Side-chain replacements in a minibinder for L-arabinolactonase

The target was L-arabinolactonase from Actinomycetes.

Target sequence: MRAENITGPVAHHGEGPVWSPTWGGLRFVDMMAGDLLTLQPDATVARRHVGDYATMVRPRSRGGYVVGLERGLALVDDESPDSPVHPFPELWSDPTVRLNDGSATPDGAFYAGSMPFDDRAGAGALYRVEPDGAARLVLSGVTCSNGLGFSPDGTLAYYVDTLTCRVDVFDYDPGADEPLANRRALVEIPREDGLPDGLTVDAEGGVWVALWGGSAVRRYAPDGSLTEVVELPASHVTACTFGGAGLDELYITTSRLMIGEPFEPELDAGSVFRVVPGVEGLPVLPFAG

Starting binder sequence: MEKKYKLKLGKKSKVLTEDELVKFLKKNADSKFFKGMKEKYSDPEDVRNMLAKKEEEYKSKKDKNKSFDLIIFQIIPLDE

A model of the two together, with the target as the first chain:
């Protein structure tokens, strides 16, 4: 199937798309601009500057939203355009590492993943942040922490460390001392097909994976079989999320990073795309903080 | 003949000389996405050394006919 460009190029590096009924639509980030973007009903995109980097956004159970900044999460208490950004303590002090991707959990916590700014292997990590802001390291030796999503019943977590070229799966038990357990590969993605980036899970348990340099989003069934391919006219596909009133629309973010000579311009890069894939997504998971 | 590489971007590719590839990598290391990589790629000789190291690793692998990455660009060294 082929995705439709619905915005034109609105971001330099679009990432972290999330649909919420509390926003009446889609939000995502222009990461290097430090901007939170909101897709309006009239197809225009509103922007709010929230920091030097903006990496993630999720709704909060208490109202407002949480954003990922360069080295930590921050809370915004309501939807007022000028509601202050209230940072939690930074997760680390090393200036050579930044946040990249993550997700709220079925139990209201937040997993925030990091990567180094350079190409050092294993210099990133995954942190768990509790609603009160307490944080702990849960994975080390991560190179580029990326997509994270949960099965419909909340018993599995799917995870991408981009340079492994895999989508991994964990057992997830929020009642356990360590909720993420038994890490194993769901699928290995050939490097020539692109690098796995962001992901989302549909109501049938299918895992939709964006491919950096792969011009596609791929759906893998719970058994790891490839079941759908969404083609895009942009090489760098960064993430995707389900949205719309019926959660039956798939929204897809893209990037203009590292495109240029000797290659032709990609005129659609940095746009949001949409497709109706014939399956429904899951309701957004809020942060309980 | 001059050493050449295939630089890939998705389904697109371009054949570059080593000098052209070094210039490309240096240009693309200068970004807010790669804060700190600008310095690592500033001296062309350092970039040549990184390419040589990656190519040596590539030659030693069982799957050496696929590719190697530098700054997440997919690169295939070509026979001389």
């Amino acid at each position: 199937m082929r995705a439709e460009n619905i915005t034109g190029p609105v971001a330099h590096h679009g990432e972290g798309p999330v649909w919420s009924p509390t926003w009446g639509g889609l939000r995502f980030v222009d990461m290097m601009a430090g901007d939170l973007l909101t897709l309006q009903p009239d197809a225009t995109v509103a922007r709010r500057h929230v920091g030097d980097y903006a990496t993630m956004v999720r709704p909060r159970s208490r109202g407002g939203y949480v954003v990922g900044l360069e080295r930590g999460l921050a809370l915004v208490d309501d939807e007022s355009p000028d509601s202050p950004v209230h940072p939690f303590p930074e997760l680390w002090s090393d200036p050579t590492v930044r946040l990249n991707d993550g997700s709220a959990t079925p139990d209201g916590a937040f997993y925030a993943g990091s990567m180094p700014f350079d190409d050092r292997a294993g210099a990133g990590a995954l942190y768990r942040v509790e609603p009160d802001g307490a944080a702990r390291l849960v994975l080390s030796g991560v190179t580029c922490s990326n997509g994270l999503g949960f099965s419909p019943d909340g018993t599995l977590a799917y995870y991408v460390d981009t340079l492994t070229c895999r989508v991994d799966v964990f057992d997830y038990d929020p009642g356990a001392d360590e909720p993420l357990a038994n890490r194993r590969a769901l699928v290995e993605i050939p490097r020539e097909d692109g690098l796995p980036d962001g992901l989302t899970v549909d109501a049938e348990g299918g895992v939709w994976v964006a491919l950096w340099g792969g011009s596609a989003v791929r759906r893998y069934a719970p058994d790891g079989s490839l079941t759908e391919v969404v083609e895009l006219p942009a090489s760098h596909v960064t993430a995707c999320t389900f949205g719309g009133a019926g959660l039956d629309e798939l929204y897809i973010t893209t990037s203009r990073l590292m495109i240029g000579e000797p290659f032709e311009p990609e005129l659609d890069a940095g746009s949001v795309f949409r497709v109706v894939p014939g399956v429904e997504g899951l309701p957004v998971l809020p942060f309980a903080g | 003949m001059e050493k050449k590489y295939k630089l890939k971007l998705g389904k697109k590719s371009k054949v570059l000389t080593e000098d052209e590839l070094v210039k490309f990598l240096k240009k693309n290391a200068d970004s807010k996405f790669f804060k700190g990589m600008k310095e690592k790629y500033s001296d062309p000789e350092d970039v040549r050394n990184m390419l040589a190291k990656k190519e040596e690793e590539y030659k030693s692998k069982k799957d050496k006919n696929k590719s190697f990455d530098l700054i997440i660009f997919q690169i295939i060294p070509l026979d001389e």

All structures and effects on binding described here were computed, not measured.

The first mutant, G10F+K12I+D69Y, came out behind the starting design in the prediction. Binder G10, in a loop, had formed a backbone hydrogen bond with target G213; phenylalanine lost it and lay against G194, L195, W212 and G213. The replacements at strand positions 12 and 69 removed salt bridges to target E266 and R191. The added nonpolar contact apparently did not repay these polar losses.

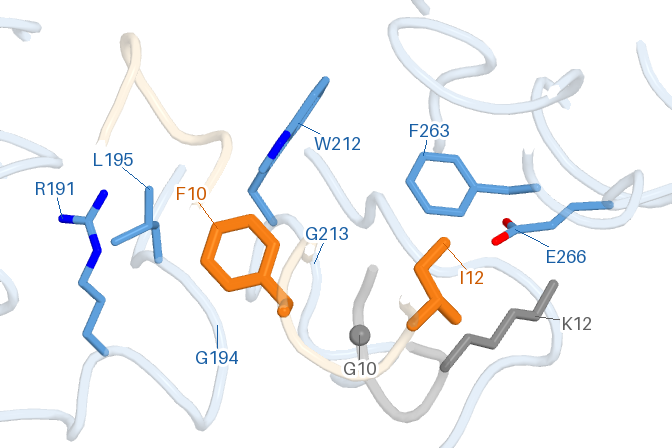
G10F and K12I near target W212, G213, F263 and E266, with old side chains gray, new ones orange and target residues blue. These views use one predicted model apiece and draw its polar contacts as dashes; only those that persist from model to model count as bonds in the text.

K12H+K66Q+I71V was also predicted to weaken binding. Histidine at binder position 12 traded the salt bridge with target E266 for a hydrogen bond to S235. In the binder's loops, V71 touched target D118, position 66 had no steady contact before or after, and G10 lost its bond to G213. No single cause stood out.

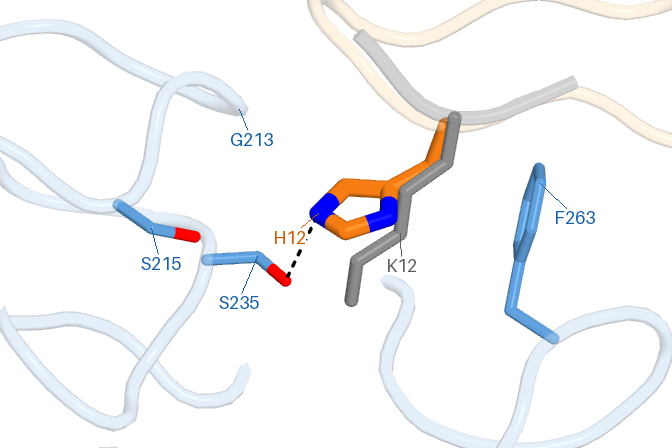
K12H near target G213, S235 and F263, with the old binder overlaid on the new pose.

With L9F+F24Y+K32F, predicted binding was reduced. The larger side chain at binder strand position 9 shifted from target S235 to H236, and Y24, in the first helix, donated a hydrogen bond to the M258 backbone. Binder K32, in a loop, had bonded to the backbones of target M32 and D52, which a phenyl ring cannot do.

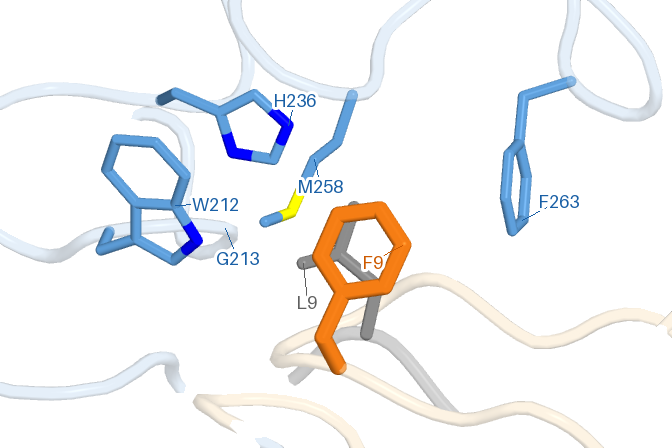
L9F near target W212, H236 and F263, with the old binder overlaid on the new pose.

L7I+S13K+N28V was computed to be favorable and became the best design so far. All three new side chains only grazed the target, I7 and K13 at F263 and V28 at M258. The clearer changes lay nearby: binder L9 moved onto target W212, while K11 met D193 and took over the backbone bond to G213 from G10. The replacements may have reseated the binder's first two strands, although none could be credited individually.

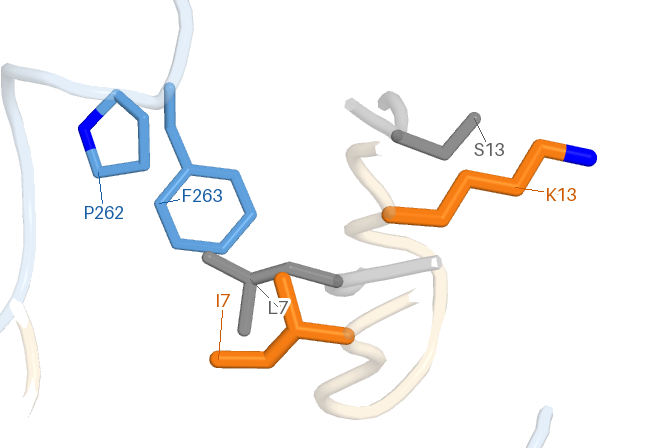
L7I and S13K beside target P262 and F263.

Against this new reference, L9Y+F24K+I71R was predicted to weaken binding greatly. Each new side chain found a polar partner on the target: Y9 bonded to H236, K24 to the backbones of M258 and E261, and binder R71 formed a salt bridge with D119. However, position 9 left target W212, position 24 left F263, and binder K11 lost its hold on D193, G213 and G214. The new polar bonds seemed a poor exchange for these contacts.

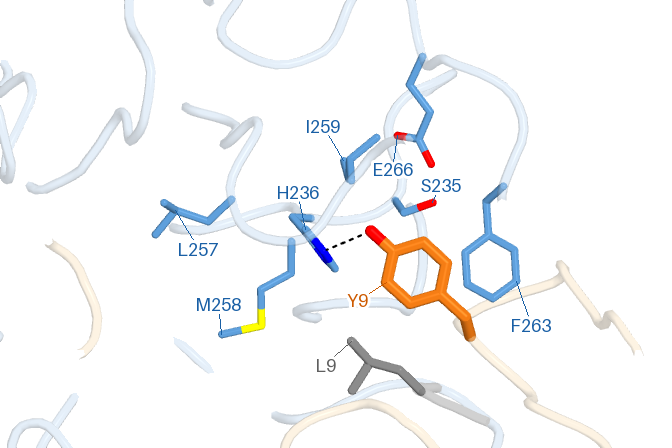
L9Y among target S235, H236, M258 and F263.

G36I+I71E came out behind the best design so far in the prediction. Binder loop residue G36 had made no steady contact, whereas isoleucine reached target T96, F117 and D118. Position 71 exchanged a backbone hydrogen bond with target D119 for one with R191. A carboxylate close to the acidic D118 and D119 may have been costly, but its effect could not be separated from that of I36.

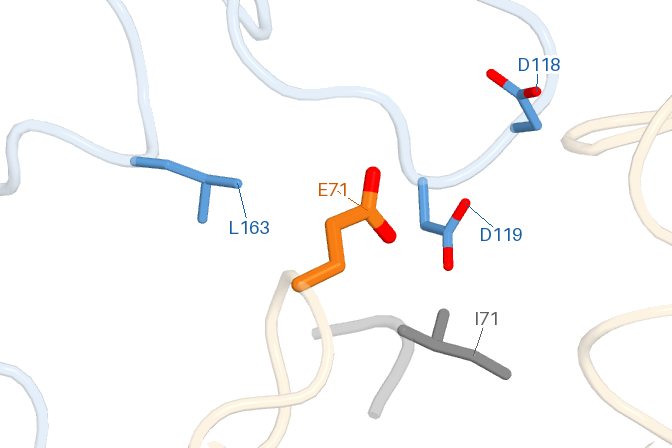
I71E near target D118 and D119.

Predicted binding was likewise reduced by K11L+Y41K. Leucine kept the main-chain bond from binder position 11 to target G213, but lost the D193 contact and the hydrogen bond to the G214 backbone, suggesting that lysine better suited this polar, acidic spot. Binder position 41 gave up a marginal contact with target D119, and K35 lost its salt bridge to E70.

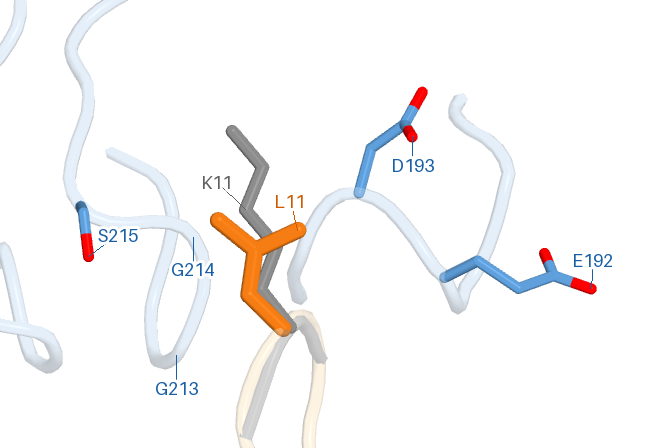
K11L beside target D193, G213 and G214.

I7M+G10N was computed to be strongly unfavorable. Binder M7 reached target P262 and F263, and N10 formed a hydrogen bond with the W212 backbone, but neighboring K11 lost its contacts with D193, G213 and G214. Glycine permits backbone angles that are difficult for other residues, so the loop may have needed it, a reading consistent with the earlier mutant containing G10F.

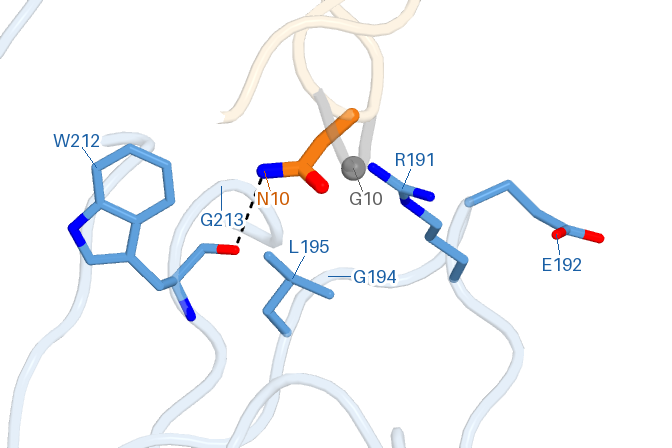
G10N near target G194, W212 and G213.

K14A+Q74E left predicted binding essentially unchanged and was not kept. Alanine at binder strand position 14 still touched target P262 and F263, so the long lysine side chain appeared dispensable. Binder E74 only brushed target R191, where glutamine had made fuller contact, and the opposite charges produced no salt bridge.

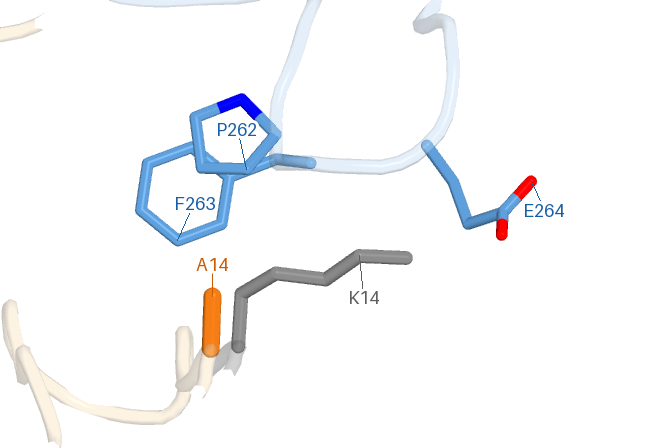
K14A beside target P262 and F263.

I7F+L16W+K32Q was predicted to weaken binding. Both new aromatic side chains on the binder's strands lay against target F263. Glutamine at binder position 32 retained the hydrogen bond to the target M32 backbone but lost the interactions with D52 and Y53. Either those losses or the added bulk could have been responsible.

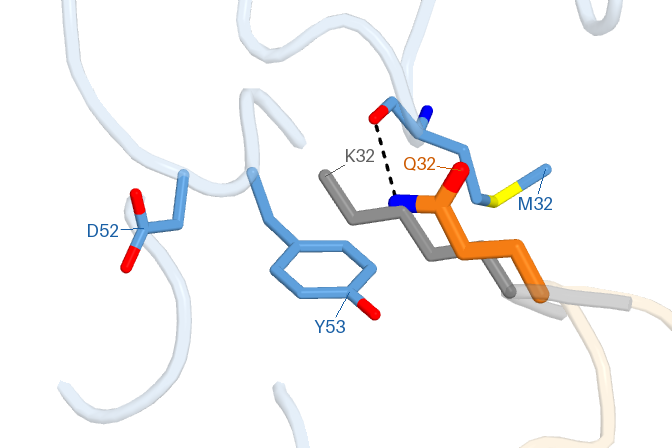
K32Q near target M32, D52 and Y53.

L9I+F24I+F33L fell far behind in the prediction. Binder loop residue F33 had touched target H13, M32, L257 and M258, of which the smaller leucine reached only M32 and L257. Binder I9 moved from target W212 and H236 to F263, I24 lost F263, and K11 lost its bond to the G214 backbone. All three replacements preserved hydrophobicity, which suggested that size and shape mattered too.

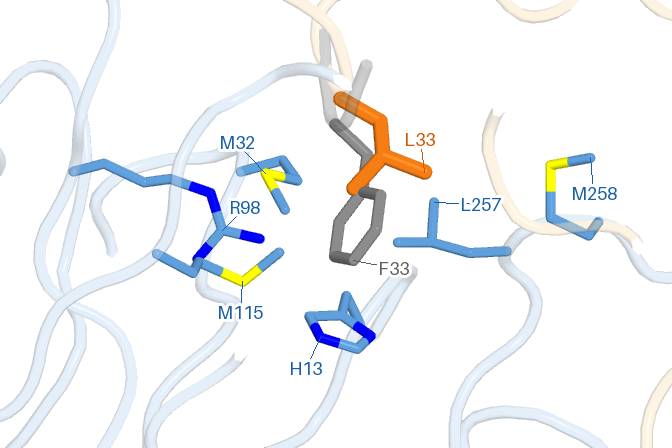
F33L among target H13, M32, L257 and M258.

Predicted binding was improved by K12I+G36T, which became the best design so far. Binder I12 remained against target S235 and F263 without the salt bridge to E266. Where G36 had lacked a steady partner, threonine touched target T96 and F117 and made a backbone hydrogen bond with F117, as did binder K35. This main-chain pairing was a plausible source of the gain, although the two replacements were not separated. K12I had also appeared in the first mutant, so that earlier setback probably reflected its companions or its different background.

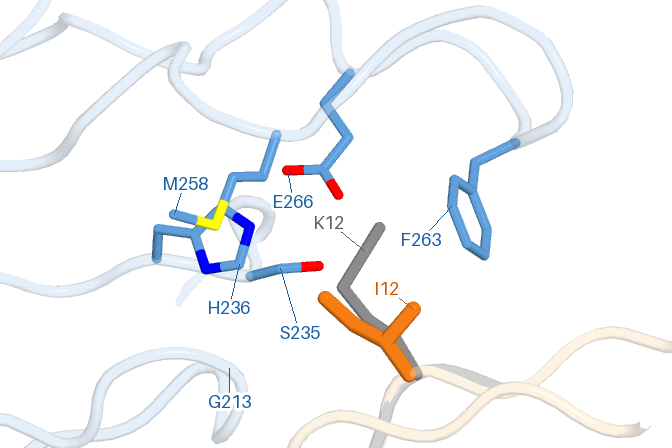
K12I near target S235, F263 and E266.

F24Y+F33Y+T36A came out about level with this design in the prediction and was not adopted. Binder Y24 bonded to the target M258 backbone while staying against P262 and F263. Binder Y33 lost target H13 and R98 but kept M32, M115 and L257 and added M258. Alanine at position 36 preserved the backbone bond with target F117, which therefore did not require the threonine hydroxyl.

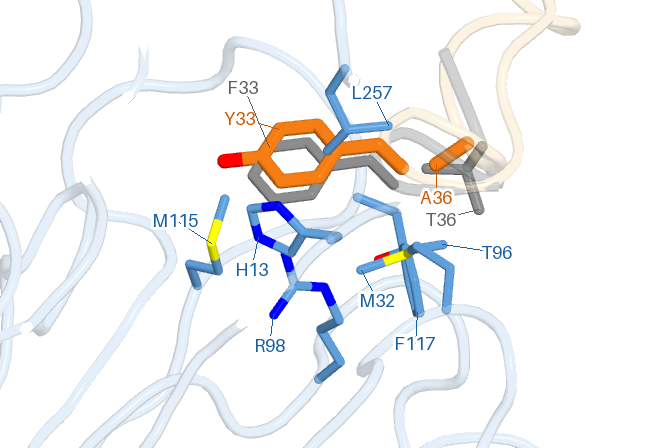
F33Y and T36A near target M32, T96, R98, M115 and F117.

For F24V+K32L+I71M, too, predicted binding was about the same, and the best design so far stood. Binder V24 still reached target P262 and F263, and M71 made a backbone hydrogen bond with D119. Binder L32 lost the bonds to the target M32 and D52 backbones, yet kept contact with M32 and its main-chain bond to Y53. Unless the other replacements compensated, the lysine's bonds were not essential, and their loss alone would not explain the earlier results with K32F and K32Q.

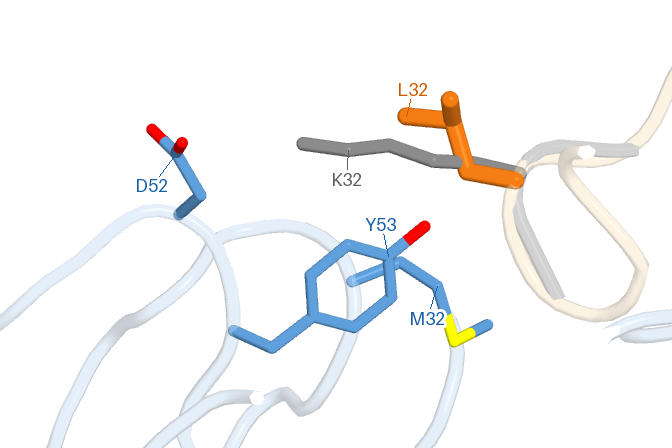
K32L near target M32, D52 and Y53.

I12L+F33Y+T36A made no appreciable difference to predicted binding and was not kept. Leucine at binder position 12 met target S235 and F263 just as isoleucine had. Binder Y33 again lay among target M32, M115, L257 and M258, and A36 again paired with the F117 backbone, supporting the inference that both were tolerated.

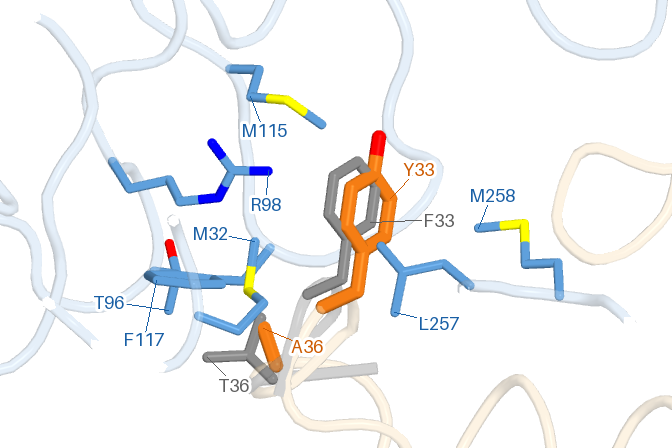
F33Y and T36A near target M32, T96, F117, L257 and M258.

The best design overall carried L7I+K12I+S13K+N28V+G36T. It came out far ahead of the starting design in the prediction, with a confidently modelled interface.

Final binder sequence: MEKKYKIKLGKIKKVLTEDELVKFLKKVADSKFFKTMKEKYSDPEDVRNMLAKKEEEYKSKKDKNKSFDLIIFQIIPLDE

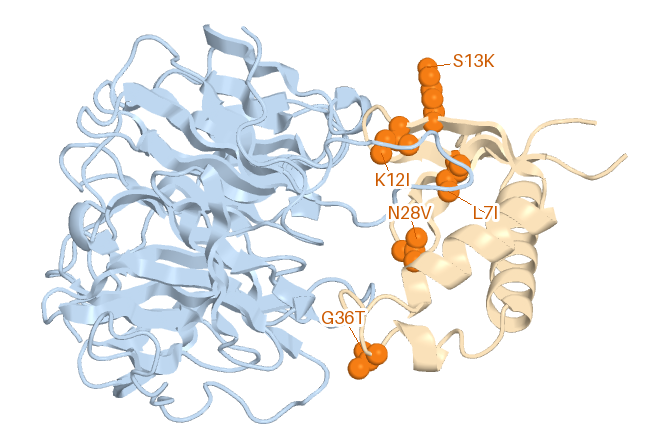
The final complex, with the target pale blue, the binder pale orange and side chains that differ from the start shown as orange spheres.

Because every mutant combined replacements, the preferences at individual positions remained inferences. Around target W212 to G214, the predictions favored binder leucine at 9, glycine at 10 and lysine at 11; all three of the largest setbacks lost the bond from K11 to the G214 backbone. The target surface formed by M258, P262 and F263 suited nonpolar contact, with isoleucine or leucine at binder position 12 and phenylalanine, tyrosine or valine at 24. Binder position 33 appeared to need an aromatic ring against target M32, M115 and L257, and position 36 a small residue, threonine or alanine, whose backbone paired with F117. Binder K35, K40 and D69 supplied salt bridges to target E70, D119 and R191, though only D69 was ever replaced.

The predictions argued against replacing binder L9, G10 or K11, shrinking F33 to leucine, or placing a charge at binder position 24 or 71. Extra hydrogen bonds or bulk were not favored when they came at the expense of the contacts around target W212 to G214.